# A nanobody against an Ilumatobacter anti-sigma factor antagonist

A protein surface that mixes charged, polar and hydrocarbon side chains sets a binder two tasks at once. It must cover the hydrocarbon closely enough to displace water, and it must supply partners for the polar groups that lose their water along the way. This was the problem posed by a patch of helices and loops on an anti-sigma factor antagonist from Ilumatobacter.

The target sequence, which may represent a single domain, was: MDHQSDPSVDDLSVEADGNRLLVRGEIDAHTAPRLGQALEAIDGDVVLDLSETDFVDSSGLRVLVQHHQAFAARNSSMVIADPSSPVERVFELSSLDDFFDIRHS

The starting binder was a nanobody (VHH) of 126 residues: EVQLVESGGGLVQAGDSLRLSCTASGRTSNIYSIAWFRQAPGKEREFVSVINWKDGTADYADSVRGRFSISADSAKNTVYLQMNSLKPEDTAVYYCAVDLVFEDGLSEDELDYQHWGQGTQVTVSS

Computed backbone of the complex, before any changes:
Amino acid sequence: MDHQSDPSVDDLSVEADGNRLLVRGEIDAHTAPRLGQALEAIDGDVVLDLSETDFVDSSGLRVLVQHHQAFAARNSSMVIADPSSPVERVFELSSLDDFFDIRHS
Amino acid sequence: EVQLVESGGGLVQAGDSLRLSCTASGRTSNIYSIAWFRQAPGKEREFVSVINWKDGTADYADSVRGRFSISADSAKNTVYLQMNSLKPEDTAVYYCAVDLVFEDGLSEDELDYQHWGQGTQVTVSS
């Protein structure tokens, strides 16, 4: 009998197409380091597509804030594209909606 | 939509005291900590002091420890920096900054702060 316990940390995927990162799933304390590593691998500007991101907690917000500032410090930009409704609400409730560079298509 | 306004800067002599204020407005319910940073001409911006908004715990850069004191009046959404025994090397533009994200607070890293004031000039003549 196969008993599988699948921790939620595996619910994040980050797919790169050049400098566009498509993030699926949840950004939380378990998965945020993986997103940070993907962001650190990008040279120049990044477009972070959050249209399939279902959830962001405070650990995820910290990674997003730190990388936004890190891109800016090297004269580059992190653009957040099409955040899902739950994610956009988290930004608004945390007063970060006017901090990030958010673009809607 | 958090706005920060510093005040209290000026020209003083070595050994004098000054008190800086930083007043927050807008969506202030999410503030975890408020910090002071400073930037002298030709130098990088450096950490000065930070206070946890909820419990009042404070931390200081070594260069100001024992001379500067940070405090908060949450009823007025204001943080104060009392600067005693000022030295010419304290000459700088002083900025306050707000942390909306880090629940534990007290970061010395300017990248952990999302909104910044325009700054207030402190000049200490010898």
């Amino acid at each position: 009998m196969d008993h599988q316990s699948d921790p939620s940390v595996d619910d994040l995927s980050v797919e790169a197409d050049g400098n566009r990162l498509l993030v699926r799933g949840e950004i939380d304390a378990h998965t945020a380091p993986r997103l940070g590593q993907a962001l650190e691998a990008i040279d120049g500007d990044v477009v972070l597509d959050l249209s399939e991101t279902d959830f962001v907690d405070s650990s995820g917000l910290r990674v997003l804030v730190q990388h936004h500032q890190a891109f800016a410090a090297r004269n580059s930009s992190m653009v957040i594209a099409d955040p899902s409704s739950p994610v956009e609400r988290v930004f608004e409730l945390s007063s970060l909606d006017d901090f990030f560079d958010i673009r809607h298509s | 939509e958090v706005q920060l306004v510093e005040s209290g800067g000026g020209l003083v002599q070595a050994g004098d005291s000054l008190r800086l204020s930083c007043t927050a407005s807008g969506r202030t319910s999410n503030i975890y900590s408020i910090a002071w940073f400073r930037q002298a001409p030709g130098k990088e911006r450096e950490f000065v002091s930070v206070i946890n908004w909820k419990d009042g715990t404070a931390d200081y850069a070594d260069s100001v420890r024992g001379r500067f004191s940070i405090s908060a009046d949450s009823a007025k959404n204001t943080v104060y920096l009392q600067m005693n025994s000022l030295k010419p090397e304290d000459t700088a533009v002083y900025y306050c900054a707000v942390d909306l994200v880090f629940e534990d607070g007290l970061s010395e890293d300017e990248l952990d702060y999302q909104h910044w004031g325009q700054g207030t000039q402190v000049t200490v003549s010898s």

Residues were numbered sequentially along each chain, without an antibody numbering scheme. Every structure and every change in binding came from computation, and none from measurement. Each step edited the template, meaning the best design up to that point, and was judged against it. The first template had no placement on the target that could be trusted.

## The far end of CDR3

Step 1, L111M in the binder's third complementarity-determining region (CDR3), left the score essentially level. Methionine offered a more flexible side chain of similar bulk, but the complex remained as uncertain as it had been with leucine. The template was unchanged.

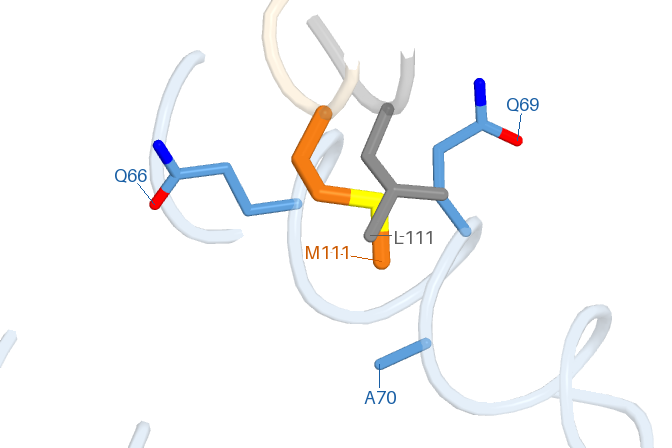
L111M near target Q66, Q69 and A70, with the old side chain in grey, the new one in orange and the target's residues in blue. Only one of the repeated predictions is pictured each time, with dashes for its possible hydrogen bonds; some don't hold up in repeat predictions, and the text doesn't count them.

With Q114F, in step 2, the modelled interaction got weaker. An aromatic ring had replaced a polar amide, but neither design was placed reliably enough for contacts to explain the difference. Q114 stayed.

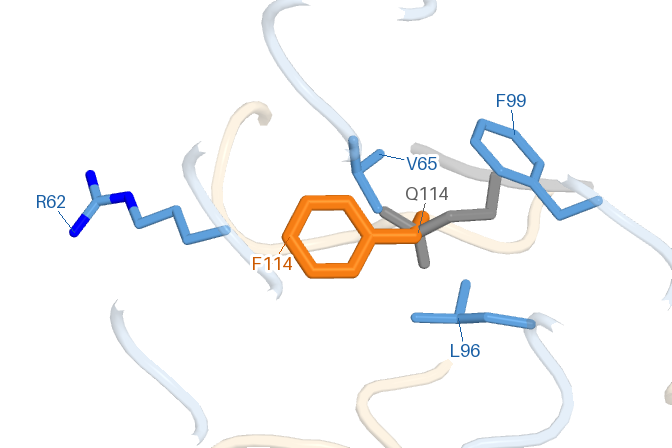
Q114F with target R62, V65, L96 and F99.

Step 3 made the edit Y113T, which was inferior by the score. Exchanging the large ring for a short, branched alcohol left the binder's position unresolved, so the loss could not be traced to any contact. Y113 was retained.

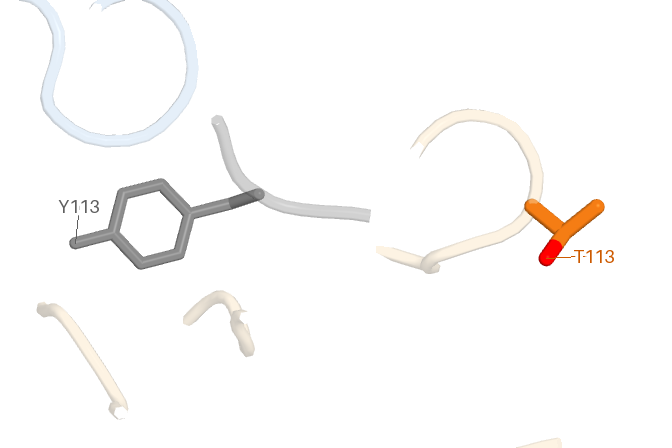
Y113T, with the old binder laid onto the new pose and no target residue close enough to be drawn.

In step 4, L111Y made the modelled interaction stronger. The binder now took up a defined position, with Y111 lying against target Q66, Q69, A70 and A73. Alanines leave a low, nonpolar stretch on a helix, and a flat ring probably suited this shallow surface and the glutamines beside it. The variant became the template.

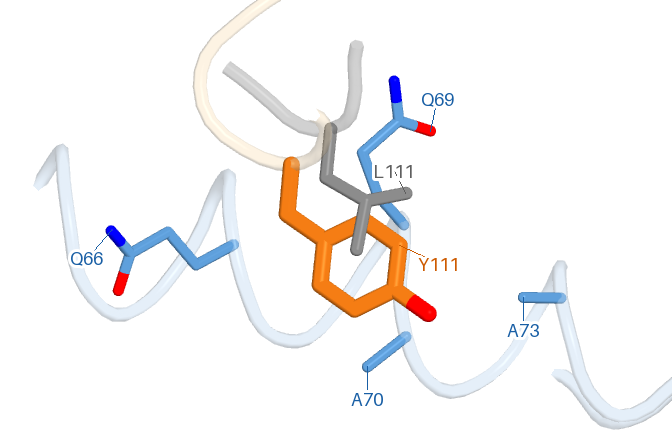
L111Y with target Q66, Q69, A70 and A73.

Y111I followed in step 5 and was far inferior by the score. The ring's contacts with the helix gave way to an uncertain complex. Since leucine and methionine had not settled the binder either, hydrophobicity alone appeared insufficient here.

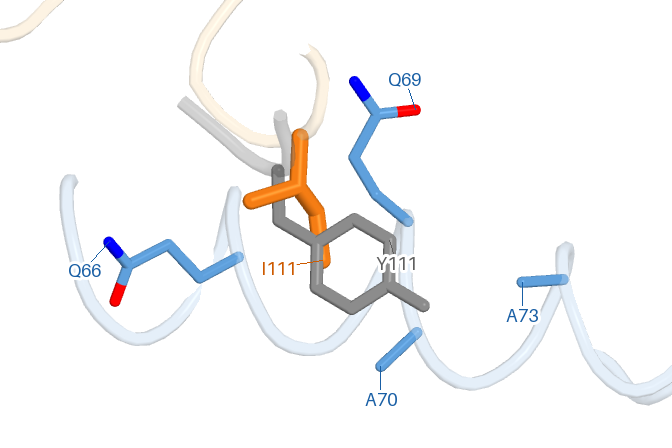
Y111I with target Q66, Q69, A70 and A73.

After Y111K, in step 6, the modelled interaction was much weaker. Again the binder lost its defined placement. Lysine had length but no flat face, and the glutamines and alanines offered no counterpart to its charge. The template kept Y111.

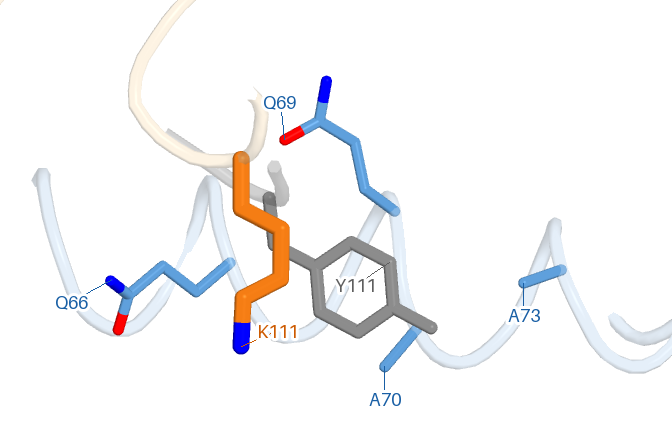
Y111K with target Q66, Q69, A70 and A73.

## The middle of CDR3 and the facing helix

Step 7 introduced E103D, and the result was far superior by the score. Binder E103 had made no lasting contact, whereas D103, shorter by one methylene, formed a salt bridge with target R62. Binder D99 also paired with R62, while N30 in CDR1 gained contact with target S94 and a hydrogen bond to S95. In exchange, binder V101 left target L96, and binder F102 left target L61 and R62. The charge had not changed, so the gain probably came from placing the carboxylate where it could meet the arginine, along with the rearrangement around it. D103 entered the template.

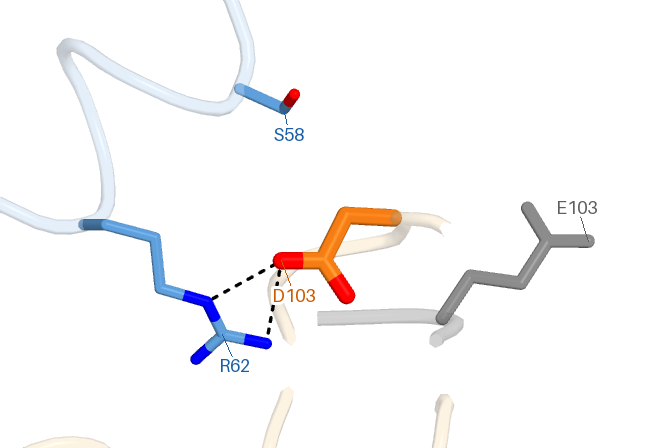
E103D with target S58 and R62.

The edit in step 8, D109Y, greatly weakened the modelled interaction. Binder D109 had hydrogen-bonded to target Q66, and tyrosine merely rested against it. Binder V101 and F102 recovered the contacts they had given up in step 7, but the D99 salt bridge to target R62 was lost, as were the contacts of binder N30 with target S94 and binder L100 with target S95. The bulky ring seemed to push the loop back toward its earlier arrangement, and the edit was discarded.

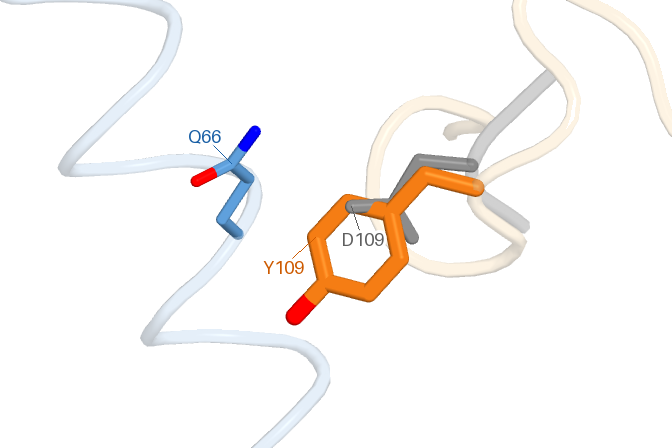
D109Y with target Q66.

D109E, in step 9, proved far inferior by the score. Glutamate preserved the charge but held no persistent contact with Q66 or any other target residue. The same V101 and F102 contacts returned, binder D99 again lost target R62, and binder N30 lost S94 and a hydrogen bond to the L93 backbone. Two chemically different replacements had caused much the same disturbance, suggesting that their greater length was the difficulty. The template stood.

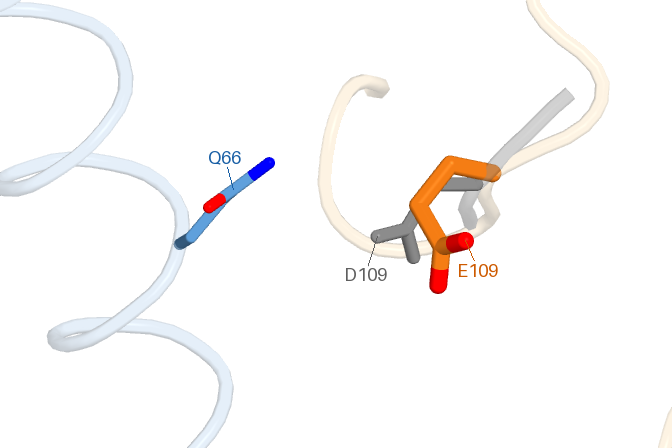
D109E with target Q66.

Step 10 combined F102A with D109N, and the modelled interaction got stronger. Binder A102 only grazed target S58, as F102 had in the template. N109 brushed target Q66 without the former hydrogen bond. Elsewhere, R27 in CDR1 gained a hydrogen bond to target S95, and binder D112 lost a backbone hydrogen bond to target R62. Asparagine preserved the size of aspartate, and alanine removed a ring that had competed for the R62 region in earlier models. Either might have helped, and neither was tested alone. Both were carried into the template.

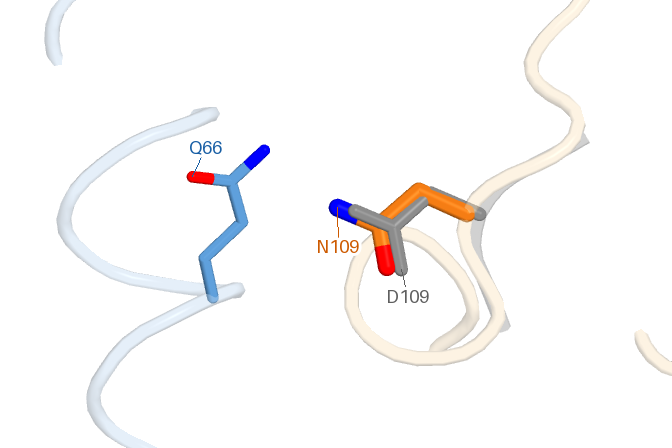
D109N with target Q66.

The score for V101Y, in step 11, was far inferior. Binder V101 had nestled against target S58, L61 and R62, with a backbone hydrogen bond to R62. Tyrosine gave up S58, reached V65 and L96, and made hydrogen bonds to R62, including its backbone. Yet binder R27 lost its bond to target S95, N30 lost S94, and L100 lost L96. The larger residue apparently bought local contacts at the expense of its neighbours' grip on the target loop. Valine remained.

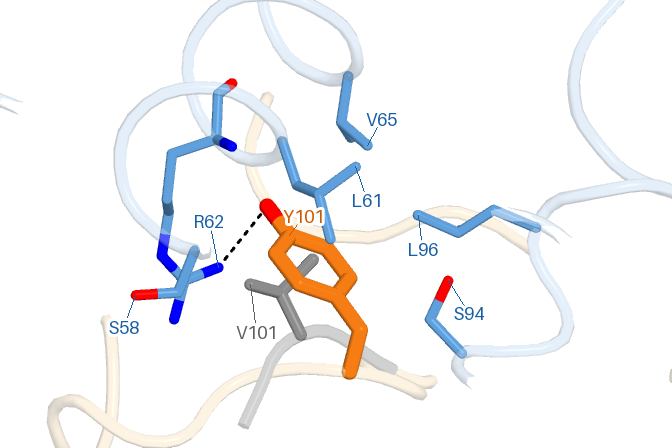
V101Y with target S58, L61, R62, V65, S94 and L96.

## The flanks of CDR3

Step 12 tested Y113N, with which the modelled interaction became much weaker. Binder Y113 had made a backbone hydrogen bond to target Q69, and the variant could no longer be placed with confidence. Asparagine could in principle have made the same bond, so the contacts did not explain the loss. The ring may have supported the shape of the binder's own loop, and it was kept.

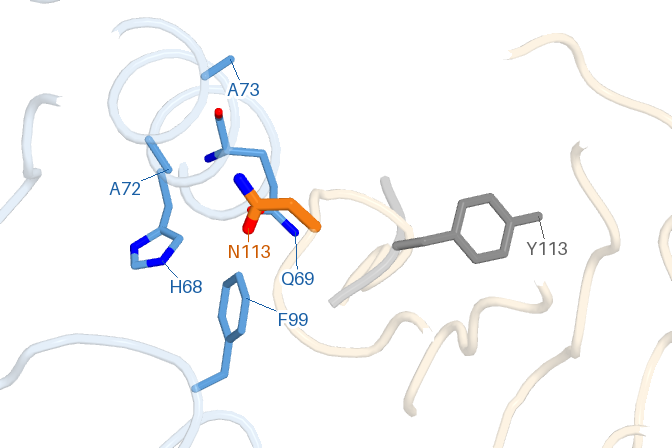
Y113N, with the variant laid onto the earlier design's pose, beside target H68, Q69, A72, A73 and F99.

In step 13, D112H gave a design inferior by the score. Like aspartate, histidine lay against target R62 and Q66 and hydrogen-bonded to Q66, but it made no salt bridge with R62. With the other contacts preserved, the missing negative charge was the likeliest cause. D112 stayed in the template.

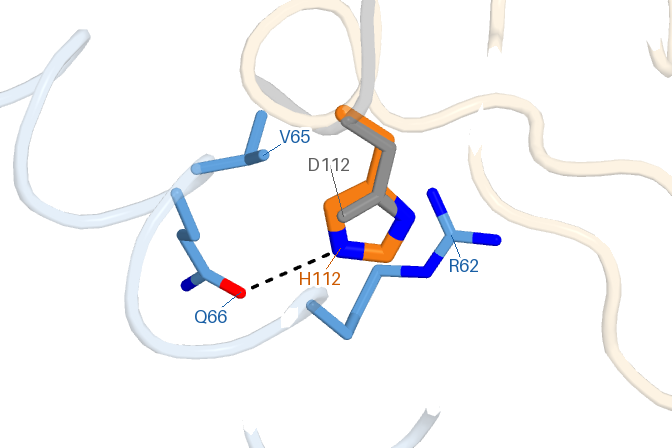
D112H with target R62, V65 and Q66.

A102Q, the edit of step 14, left the modelled interaction about as strong as before. Glutamine skimmed target S58 just as alanine had. The position seemed to lie at the margin of the interface, where a longer polar side chain had little to engage. The template retained alanine.

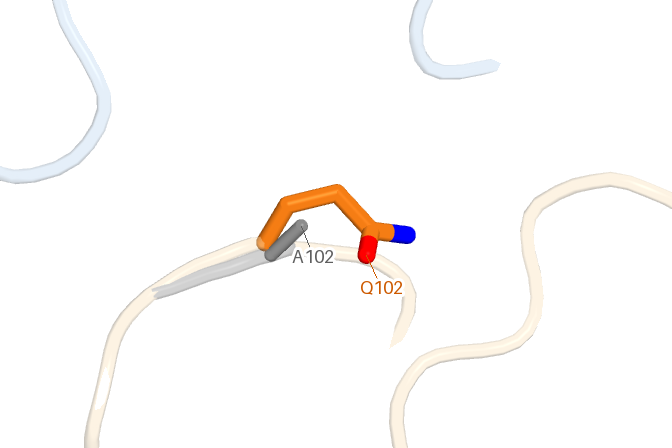
A102Q, with no target residue close enough to be drawn.

Step 15 paired L100Y with A102P and came out far inferior by the score. The binder shifted on the target. Its L100 had covered target S95 and L96, whereas Y100 met target V65 and F99, and P102 lay against target S94 in place of the slight touch on S58. Binder R27 traded S95 for target F99, binder N30 made new hydrogen bonds to target D98 and the S95 backbone, and the framework residue E1 lost its backbone bond to D98. The added bulk, the rigid proline or both could have caused the shift. Neither edit was adopted.

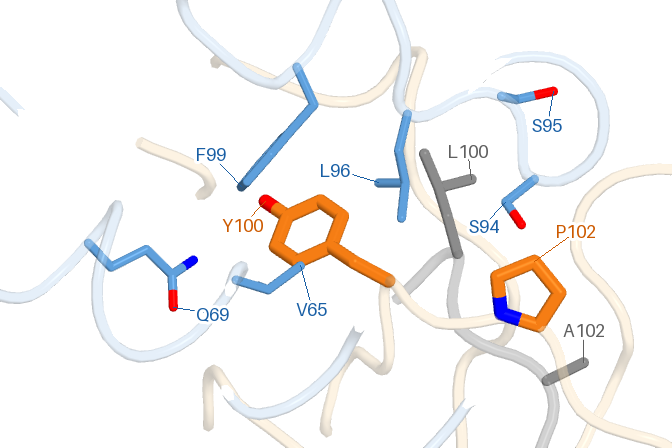
L100Y and A102P with target V65, Q69, S94, S95, L96 and F99.

When E108R and Y111G were made together in step 16, the modelled interaction weakened sharply. Binder position 108 had no stable target contact with either charge. Y111 had covered target Q66, Q69 and A70, while glycine only just reached V65, Q66 and Q69, and binder D112 no longer lay against Q66. Removing the ring was a plausible cause in view of the earlier edits at 111, although the charge reversal could not be excluded. The template was left as it was.

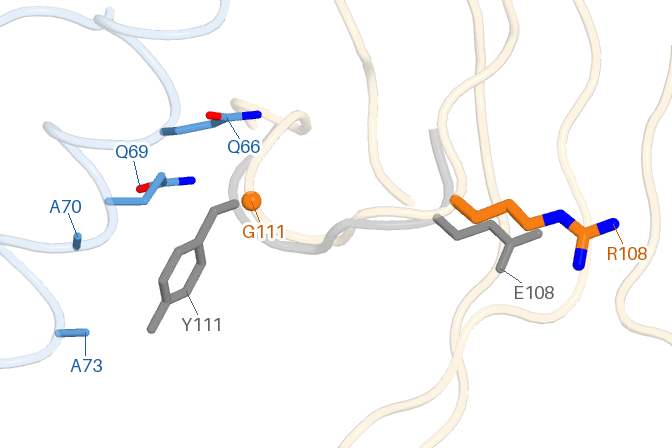
Y111G and E108R with target Q66, Q69, A70 and A73.

Y113P, in step 17, was inferior by a wide margin in the score. The backbone hydrogen bond to target Q69 gave way to an unresolved complex. Proline restricts the backbone and lacks an amide hydrogen, but threonine and asparagine had also fared worse here, which pointed to loss of the tyrosine side chain as the shared cause. Y113 remained.

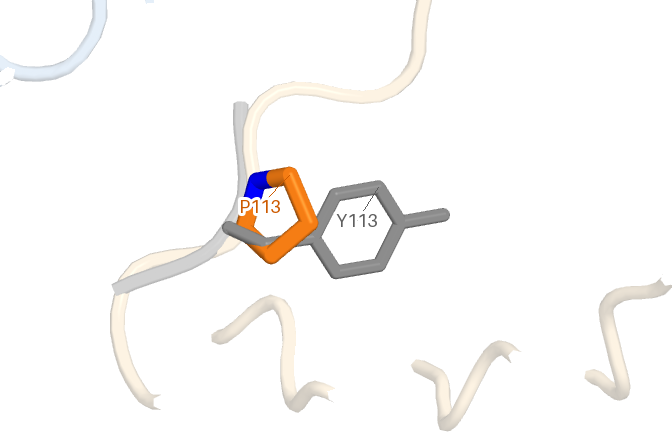
Y113P, with the variant laid onto the earlier design's pose and no target residue close enough to be drawn.

Step 18 brought Y111F and no appreciable change in the score. Phenylalanine kept the contacts with target Q69 and A70 and exchanged Q66 for A73, while binder D112 regained its backbone hydrogen bond to target R62. The aromatic ring therefore seemed to matter more than its hydroxyl. With nothing gained, tyrosine stayed.

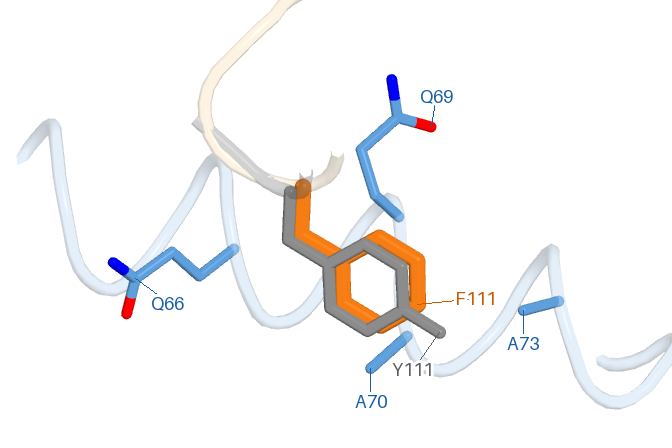
Y111F with target Q66, Q69, A70 and A73.

In step 19, L100D made the modelled interaction far weaker. Leucine had rested on target S95 and L96, and with aspartate the binder had no dependable placement. A carboxylate was probably costly to bury against L96, and the nearby target D97 and D98 may have repelled it. The edit was not retained.

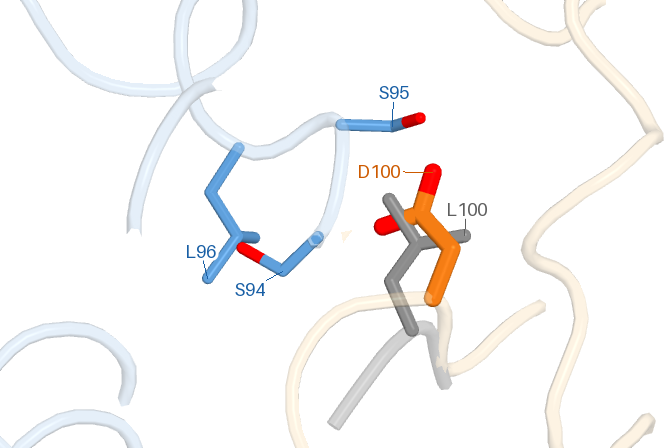
L100D, with the variant laid onto the earlier design's pose, beside target S94, S95 and L96.

## The interface as a whole

The best design was the template established in step 10, carrying F102A, E103D, D109N and L111Y. It was far superior to the start by the score, and its interface was predicted with confidence.

Its sequence was: EVQLVESGGGLVQAGDSLRLSCTASGRTSNIYSIAWFRQAPGKEREFVSVINWKDGTADYADSVRGRFSISADSAKNTVYLQMNSLKPEDTAVYYCAVDLVADDGLSENEYDYQHWGQGTQVTVSS

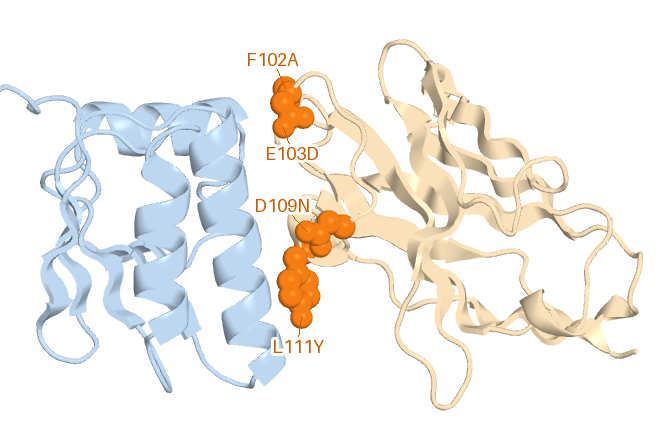
The final complex, with the target in pale blue, the binder in pale orange and the side chains that differ from the start as orange spheres.

The predictions favoured a binder that surrounded target R62 with short acidic side chains, supplied by D99, D103 and D112. They also favoured an aromatic ring at binder position 111, either tyrosine or phenylalanine, over the helix surface around target Q69 and A70. Medium-sized aliphatic residues suited the centre, with binder V101 against target S58, L61 and R62, and binder L100 against target S95 and L96. Tyrosine was preferred at 113 despite contacting the target through its backbone. Position 109 appeared to need a short side chain, while 102 accepted alanine or glutamine.

Further contacts completed the modelled interface. Binder Q114 met target V65, L96 and F99, and binder H115 also touched F99. Along the target's L93 to D98 segment, binder N30 and E1 supplied hydrogen bonds, and R27 bonded to S95 and formed salt bridges with D97 and D98, although these residues were never varied.

The predictions disfavoured nonaromatic residues at 111, longer side chains at 103 or 109, a large ring at 101, an acid at 100, loss of the acid at 112 and the replacements tried at 113 and 114. Above all, they favoured side chains that fitted their own patch while leaving the salt bridges to target R62 and the contacts around S95 intact.